Biochemist: The target is an acyl-CoA thioester hydrolase from Bacillales: MPLTTTLQVRFNECDGLGHVNNAVYYTYMETARIELFQMLDPEMDLNDWKLIVASTSCEYKSQASFAQWLKVTTEAERIGNSSFTLLHRISDLKTDELIAVGRAVLVHYDYRRQRSLPLTKEMRNTLQSLQLPQ

The starting nanobody, numbered sequentially, is: QVQLVESGGRLVQTGGSLRLSCAASGDTFSILLYGWFRQAPGKEREFVAAIFTLSGNTYYADSVAGRFTISRDNAKNTVALQMNSLKPEDTAIYYCAALARIGAGQYKTYWGQGTQVTVSS

This is the structural model for those sequences.
């Protein structure tokens, strides 16, 4: 089942035309990722998880506006040995109109040793639960 | 840098209520979520509750769900934990925590010094 995060567009997130600034969509996706991390490690200690965001991307489909309610759905698109790719869809909460689609590649990483680590069984199990069936 | 200061811990009777407060200062704009954790003597620190700053979503440990409520006052940069129906098992040092962004894809958890809650039978 995909993870869903609901949020409302704030005034300071919009440009002079009343539309959400493109860079702000990355913040919406980041919030959704951190909610996933809370589910994976409720100790709220990302250093123990040792996750690094290696890349993010976003494709803009339509505009969002001040006070609009959005939902961000998150699914695991790919699960590797030490890394995984999350797919984020941002849509209108009421209409399901697609606003943006983004991806984030995360790596299980040991900062002290500066090397990747295999995903744990717990990480893998949680990520598999976020995969859509083919 | 983020600093967190908890307050409100004290001795209460079983069945009683208590409200803890956590004041955040420093680079509070970077904070993505606040949490409460607790540590009883001889036990590992355990998660109690969390609140996300952007979504407002809240999460609770099973042992406190329905009895504790985390809330946030954005204007004052404070986070509160309302604790109702307290049990002796809730006796612990309660810590406020904040997860903050410190760089591109990098995060750090900041901790307060703790406040003691003691629930007598």
């Amino acid at each position: 089942m995909p993870l869903t995060t609901t949020l409302q567009v704030r005034f300071n997130e919009c440009d002079g035309l009343g539309h959400v600034n493109n860079a702000v969509y990355y913040t919406y996706m980041e919030t959704a990722r951190i909610e996933l991390f809370q589910m994976l490690d409720p100790e709220m200690d990302l250093n123990d998880w040792k996750l690094i965001v290696a890349s993010t991307s976003c494709e803009y489909k339509s505009q969002a506006s001040f006070a609009q309610w959005l939902k961000v759905t998150t699914e695991a698109e790919r699960i590797g040995n030490s890394s995984f790719t999350l797919l984020h869809r941002i849509s209108d909460l009421k209409t399901d109109e697609l606003i943006a689609v983004g991806r984030a590649v995360l790596v299980h990483y040991d900062y002290r040793r500066q090397r990747s680590l295999p995903l744990t069984k717990e990480m893998r199990n949680t990520l598999q639960s976020l995969q859509l069936p083919q | 840098q983020v600093q967190l200061v908890e307050s409100g811990g004290r001795l209460v009777q079983t069945g009683g209520s208590l409200r803890l407060s956590c004041a955040a200062s420093g680079d509070t704009f970077s904070i993505l979520l606040y949490g409460w954790f607790r540590q009883a003597p001889g036990k590992e620190r355990e998660f109690v509750a969390a609140i996300f700053t952007l979504s407002g979503n809240t999460y609770y440990a099973d042992s406190v769900a329905g009895r504790f409520t985390i809330s946030r006052d954005n204007a004052k940069n404070t986070v509160a934990l309302q604790m109702n129906s307290l049990k002796p098992e809730d006796t612990a040092i309660y810590y406020c925590a904040a997860l903050a962004r410190i760089g591109a894809g990098q995060y750090k958890t900041y901790w307060g010094q703790g406040t003691q809650v003691t629930v007598s039978s």

Structural biologist: All structures and effects here are unverified predictions from a model, not measurements.

Biochemist: The nanobody's Thr109, in CDR3, grazes the target's Met44 and Leu46. What does Thr109Ser do?

Structural biologist: It is predicted to be neutral. Serine rests against Leu46 and hydrogen-bonds to the target's Asn47, so the methyl seems dispensable. The starting design remains the current lead.

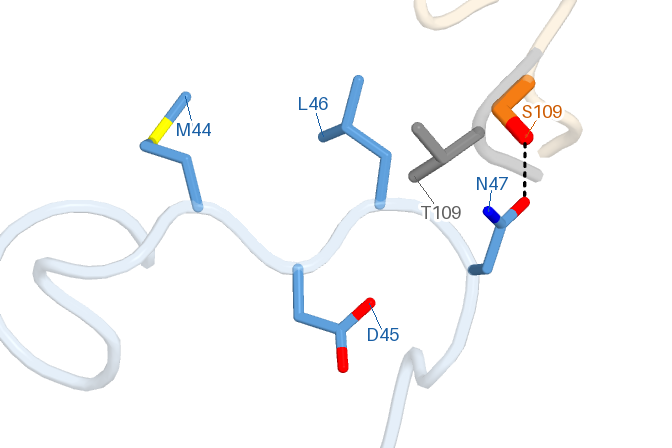
Thr109Ser near the target's Met44, Leu46 and Asn47, with the old side chain gray, the new orange and target residues blue. These views use one predicted model apiece and draw its polar contacts as dashes; some don't hold up in repeat predictions, and the text doesn't count them.

Biochemist: Tyr107 in CDR3 lies against the target's Glu30 and Ile34, hydrogen-bonding to Glu30. What about Tyr107Leu?

Structural biologist: The predicted effect is negative. The nanobody shifts, and leucine meets the target's Ile34 and Trp49. Lacking a hydroxyl, it cannot bond to Glu30, which probably explains the loss.

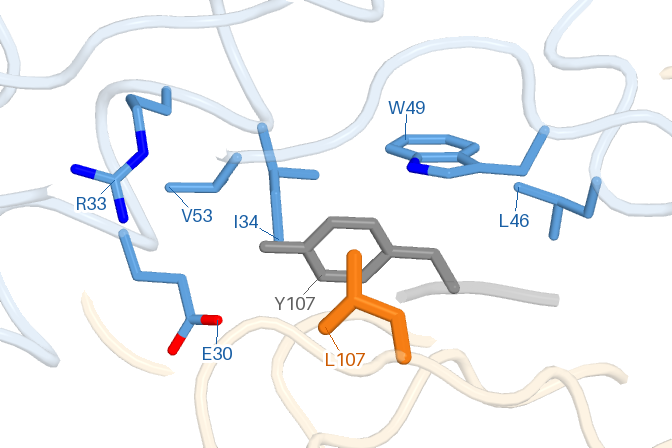
Tyr107Leu with the target's Glu30, Ile34 and Trp49.

Biochemist: Leu33 in CDR1 contacts the target's Met44. And Leu33Arg?

Structural biologist: This variant is a better predicted binder and becomes the current lead. Arginine hydrogen-bonds to the target's Gln38, and its positive charge plausibly suits this acidic surface.

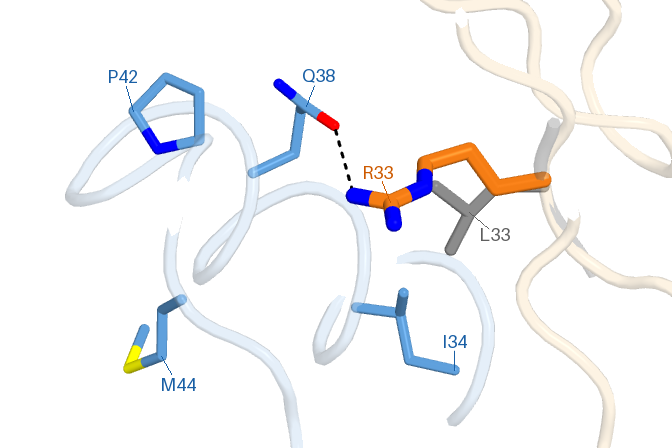
Leu33Arg with the target's Gln38 and Met44.

Biochemist: How about Leu99Asp, where the CDR3 leucine sits against the target's Ile34?

Structural biologist: It is predicted to be harmful. Aspartate leaves Ile34 and only brushes the target's Leu46. A charged group is probably ill suited to these hydrophobic neighbors.

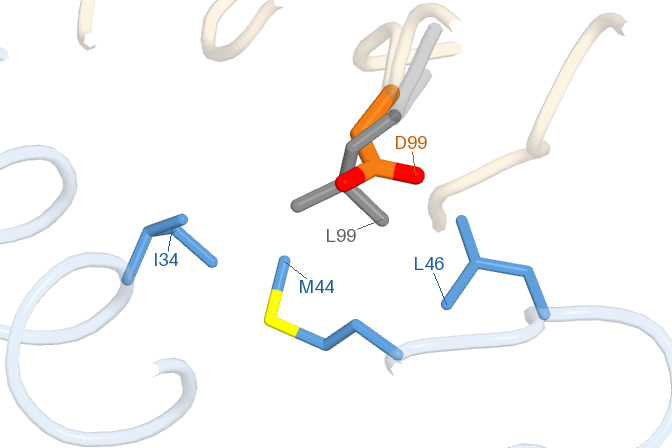
Leu99Asp with the target's Ile34 and Leu46.

Biochemist: Arg33 now bonds to the target's Gln38. What happens with Arg33Asp?

Structural biologist: The predicted effect is strongly negative, and no reliable binding arrangement emerges. Aspartate may be too short for Gln38 and repelled by the target's acidic residues.

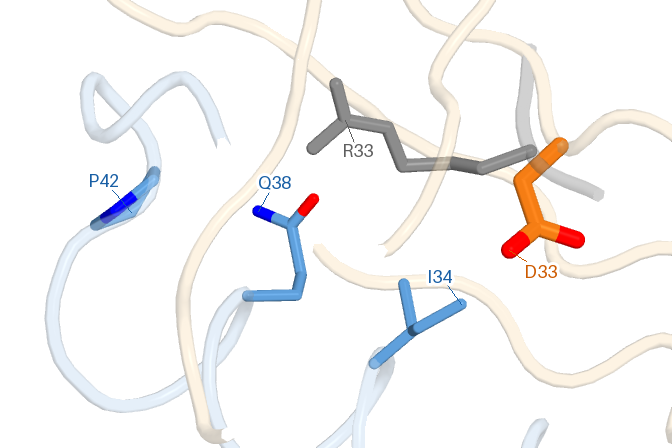
Arg33Asp laid onto the earlier design's pose, with the target's Ile34, Gln38 and Pro42.

Biochemist: Phe52 in CDR2 covers Ile34, Glu35 and Gln38 on a target helix. What does Phe52Lys do?

Structural biologist: It is predicted to be highly deleterious, leaving the nanobody's placement uncertain. Despite the nearby glutamate, a flexible, charged chain presumably cannot replace a flat ring against this helix.

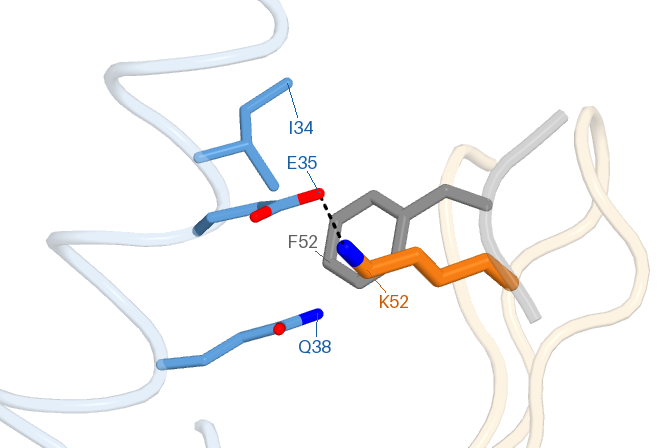
Phe52Lys with the target's Ile34, Glu35 and Gln38.

Biochemist: Ser55, also in CDR2, hydrogen-bonds to the target's Glu35. How does Ser55Lys fare?

Structural biologist: It is a far poorer predicted binder, with no dependable model of the complex. Lysine could pair with glutamate in principle, but may be too long for the space serine occupies.

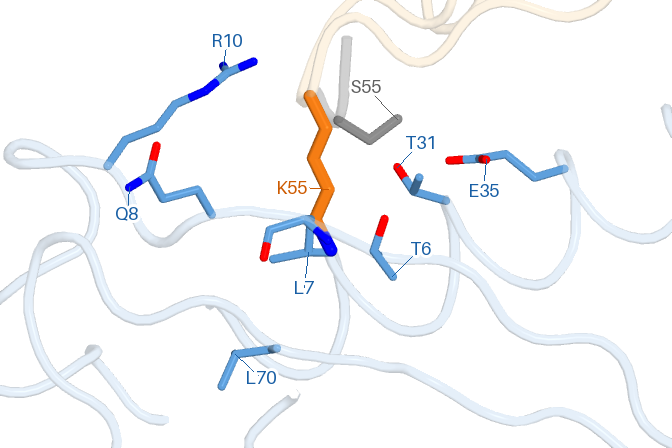
Ser55Lys laid onto the earlier design's pose, with the target's Arg10, Thr31 and Glu35.

Biochemist: Tyr59 in CDR2 hydrogen-bonds to the target's Glu35 and lies across Glu35, Gln38 and Met39. And Tyr59Ile?

Structural biologist: That is predicted to be very harmful. Isoleucine keeps Gln38 and Met39 but loses Glu35 entirely, suggesting that tyrosine's reach and hydroxyl matter.

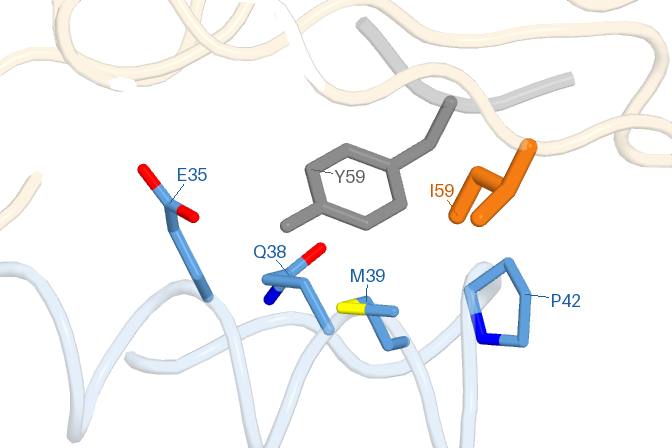
Tyr59Ile with the target's Glu35, Gln38 and Met39.

Biochemist: Back at Phe52, over the target's Ile34, Glu35 and Gln38, what about Phe52Trp?

Structural biologist: The predicted effect is severely negative, and the model cannot place the nanobody with confidence. Being aromatic is apparently not enough, and the larger ring may not fit.

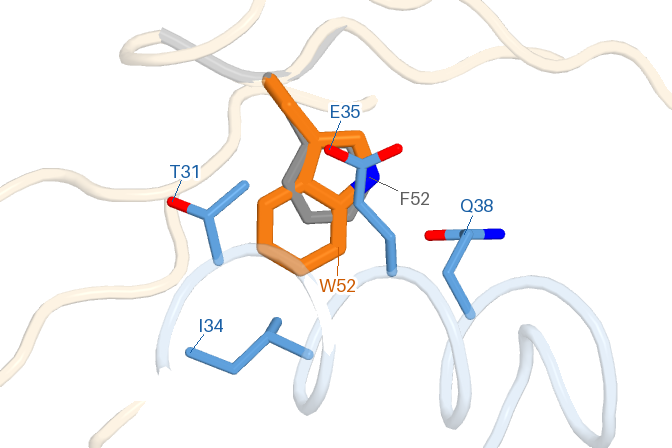
Phe52Trp laid onto the earlier design's pose, with the target's Ile34, Glu35 and Gln38.

Biochemist: What if Arg33, the partner of the target's Gln38, changes through Arg33Thr?

Structural biologist: That is predicted to be deleterious, though less so than aspartate. Threonine loses the bond and merely skims the target's Ile34. This position seems to reward length and positive charge.

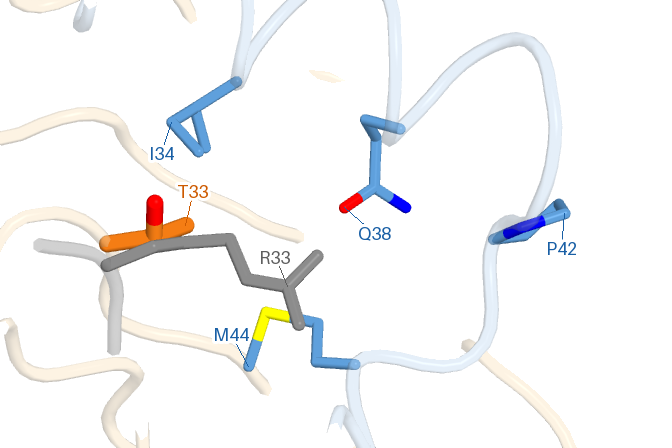
Arg33Thr with the target's Ile34 and Gln38.

Biochemist: Phe52Ser removes the ring covering the target's Ile34, Glu35 and Gln38. What follows?

Structural biologist: The variant is a poorer predicted binder. Serine makes only glancing contact with the target's Thr31 and Glu35, probably leaving the space underfilled.

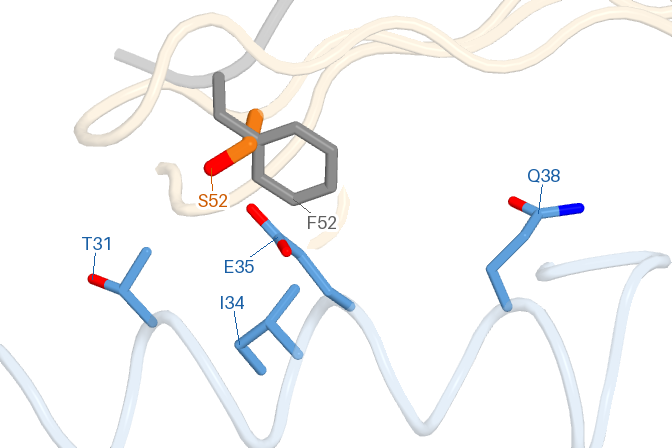
Phe52Ser with the target's Thr31, Ile34, Glu35 and Gln38.

Biochemist: And Phe52Gln, replacing that same ring?

Structural biologist: It is predicted to be harmful. Glutamine contacts the target's Ile34 and Glu35 and hydrogen-bonds to the helix backbone, but loses Gln38. Polar bonding apparently cannot make up for phenylalanine's fit.

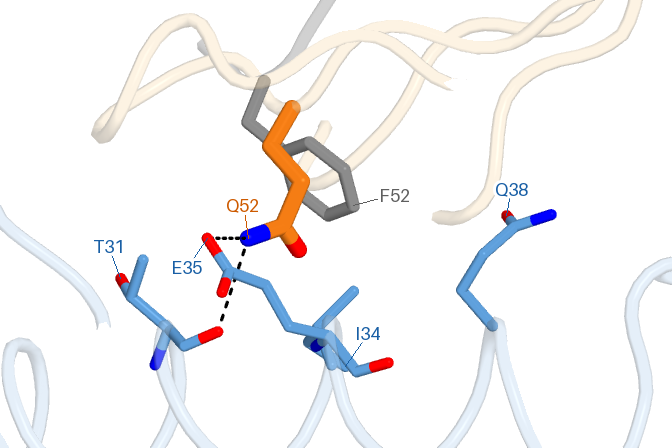
Phe52Gln with the target's Thr31, Ile34, Glu35 and Gln38.

Biochemist: Lys108 in CDR3 has only marginal contact with the target's Asn47. What does Lys108Gln do?

Structural biologist: It is predicted to be highly beneficial, and joins Leu33Arg in the current lead. Glutamine has no lasting contact with the target, so its contacts do not explain the gain.

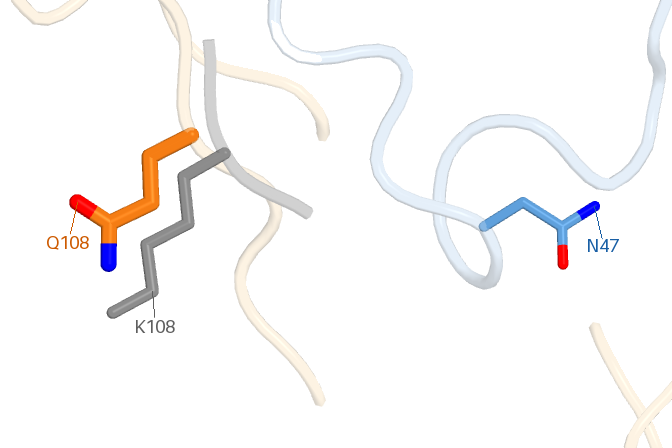
Lys108Gln with the target's Asn47.

Biochemist: Asn57 in CDR2 lies against the target's Glu35, hydrogen-bonding to it and to the Thr6 backbone. How about Asn57Met?

Structural biologist: The predicted effect is negative. Methionine still touches Glu35 but loses both hydrogen bonds, a likely cause. Elsewhere, the nanobody's Arg33 loses a salt bridge that the current lead makes with the target's Asp45.

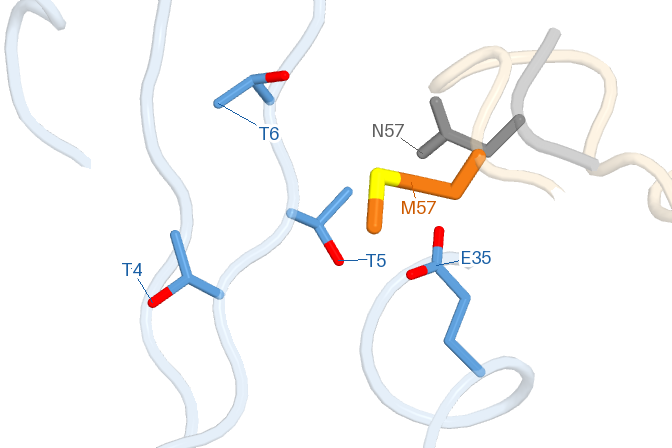
Asn57Met with the target's Thr6 and Glu35.

Biochemist: And Asn57Tyr, replacing the same link between the target's Thr6 and Glu35?

Structural biologist: It is a much poorer predicted binder. Tyrosine bonds to Thr6 and touches the target's Thr5 and Glu35, but like methionine forms no hydrogen bond to Glu35. Its bulk may also disturb the loop, since the nanobody's Leu54 loses contacts.

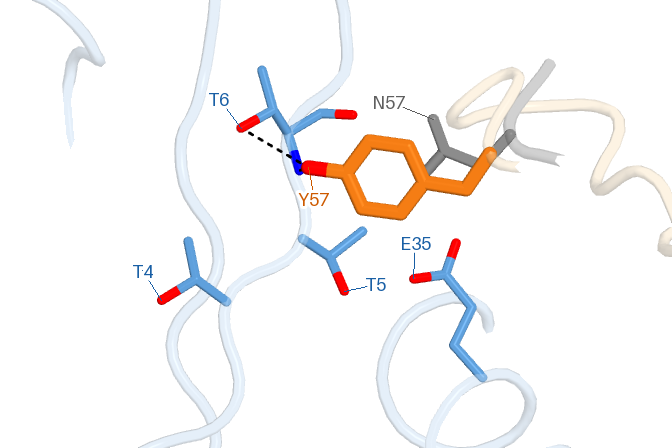
Asn57Tyr with the target's Thr5, Thr6 and Glu35.

Biochemist: Leu54 in CDR2 nestles against the target's Thr27, Tyr28 and Thr31, while its backbone bonds to Arg10. What about Leu54Pro?

Structural biologist: That is predicted to be strongly deleterious. The nanobody shifts, proline sits by the target's Thr5 and Thr6 instead, and salt bridges to the target's Glu30 and Asp45 disappear. Proline's rigid ring probably distorts the loop and cannot fill leucine's place.

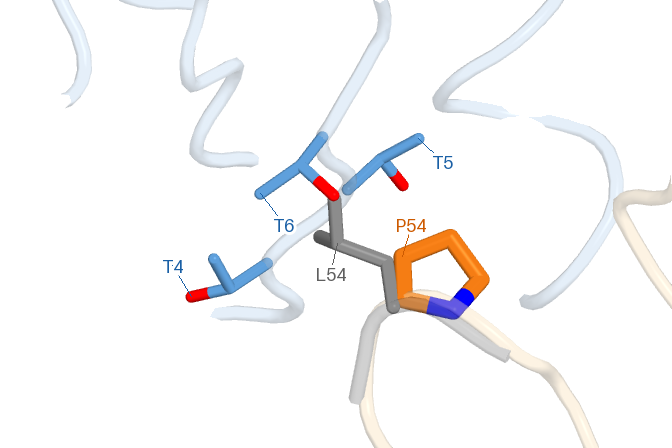
Leu54Pro with the old binder laid onto the new pose, beside the target's Thr5 and Thr6.

Biochemist: Arg101 in CDR3 forms a salt bridge with the target's Glu30. What does Arg101Asn do?

Structural biologist: It is predicted to be helpful, giving a new current lead. Asparagine hydrogen-bonds to Glu30, while the nanobody's Gln106 and Trp111 gain contacts with the target's Tyr111 and Asp45, respectively. The shorter side chain may let CDR3 settle better while keeping a partner for Glu30.

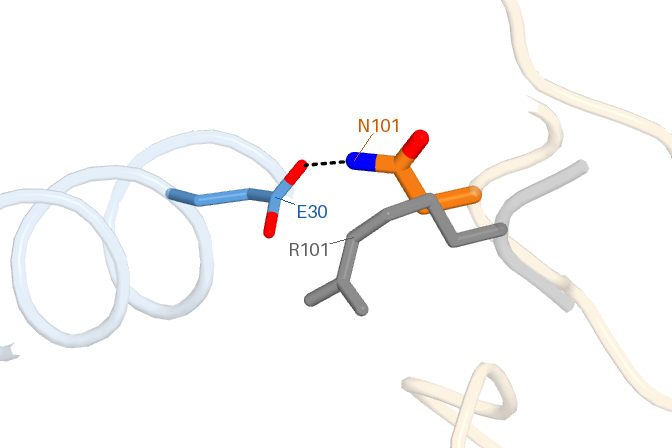
Arg101Asn with the target's Glu30.

Biochemist: Which design is best overall?

Structural biologist: The one carrying Leu33Arg, Lys108Gln and Arg101Asn. It is a far better predicted binder than the start, with a confidently modelled interface: QVQLVESGGRLVQTGGSLRLSCAASGDTFSILRYGWFRQAPGKEREFVAAIFTLSGNTYYADSVAGRFTISRDNAKNTVALQMNSLKPEDTAIYYCAALANIGAGQYQTYWGQGTQVTVSS

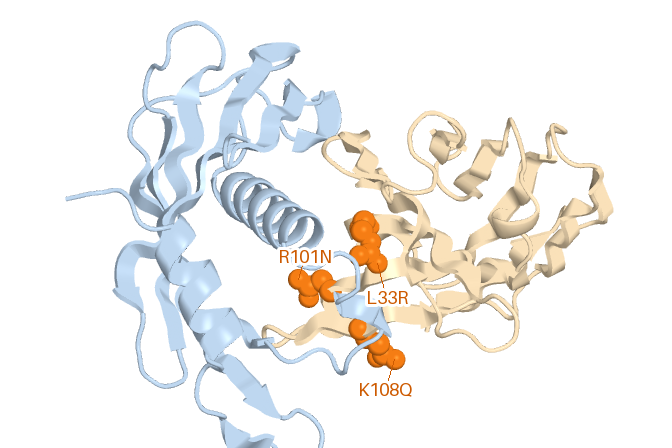
The final complex, with the target pale blue, the nanobody pale orange and side chains that differ from the start as orange spheres.

Biochemist: So what does this target want from a binder?

Structural biologist: The predictions favor a close fit along the target helix bearing Glu30, Ile34, Glu35 and Gln38. On the nanobody, that means Phe52, Leu54 and Leu99 for hydrophobic packing, with Ser55, Asn57 and Tyr59 hydrogen-bonding to Glu35, and Asn101 and Tyr107 to Glu30. Position 33 prefers arginine, long and positive, which reaches the target's Gln38 and Asp45. Glutamine is favored over lysine at 108 for unclear reasons, and 109 accepts threonine or serine. The nanobody's framework residues Phe37, Arg45, Phe47 and Trp111 also meet the target around Pro42 to Leu46, though they are untested.

The predictions argue against aspartate at the nanobody's 33 or 99, proline at 54, swapping the ring at 52, bulkier residues at 55 or 57, and losing hydrogen bonds to the target's Glu30 or Glu35. Although the surface is acidic, positive charge is favored only where it fits.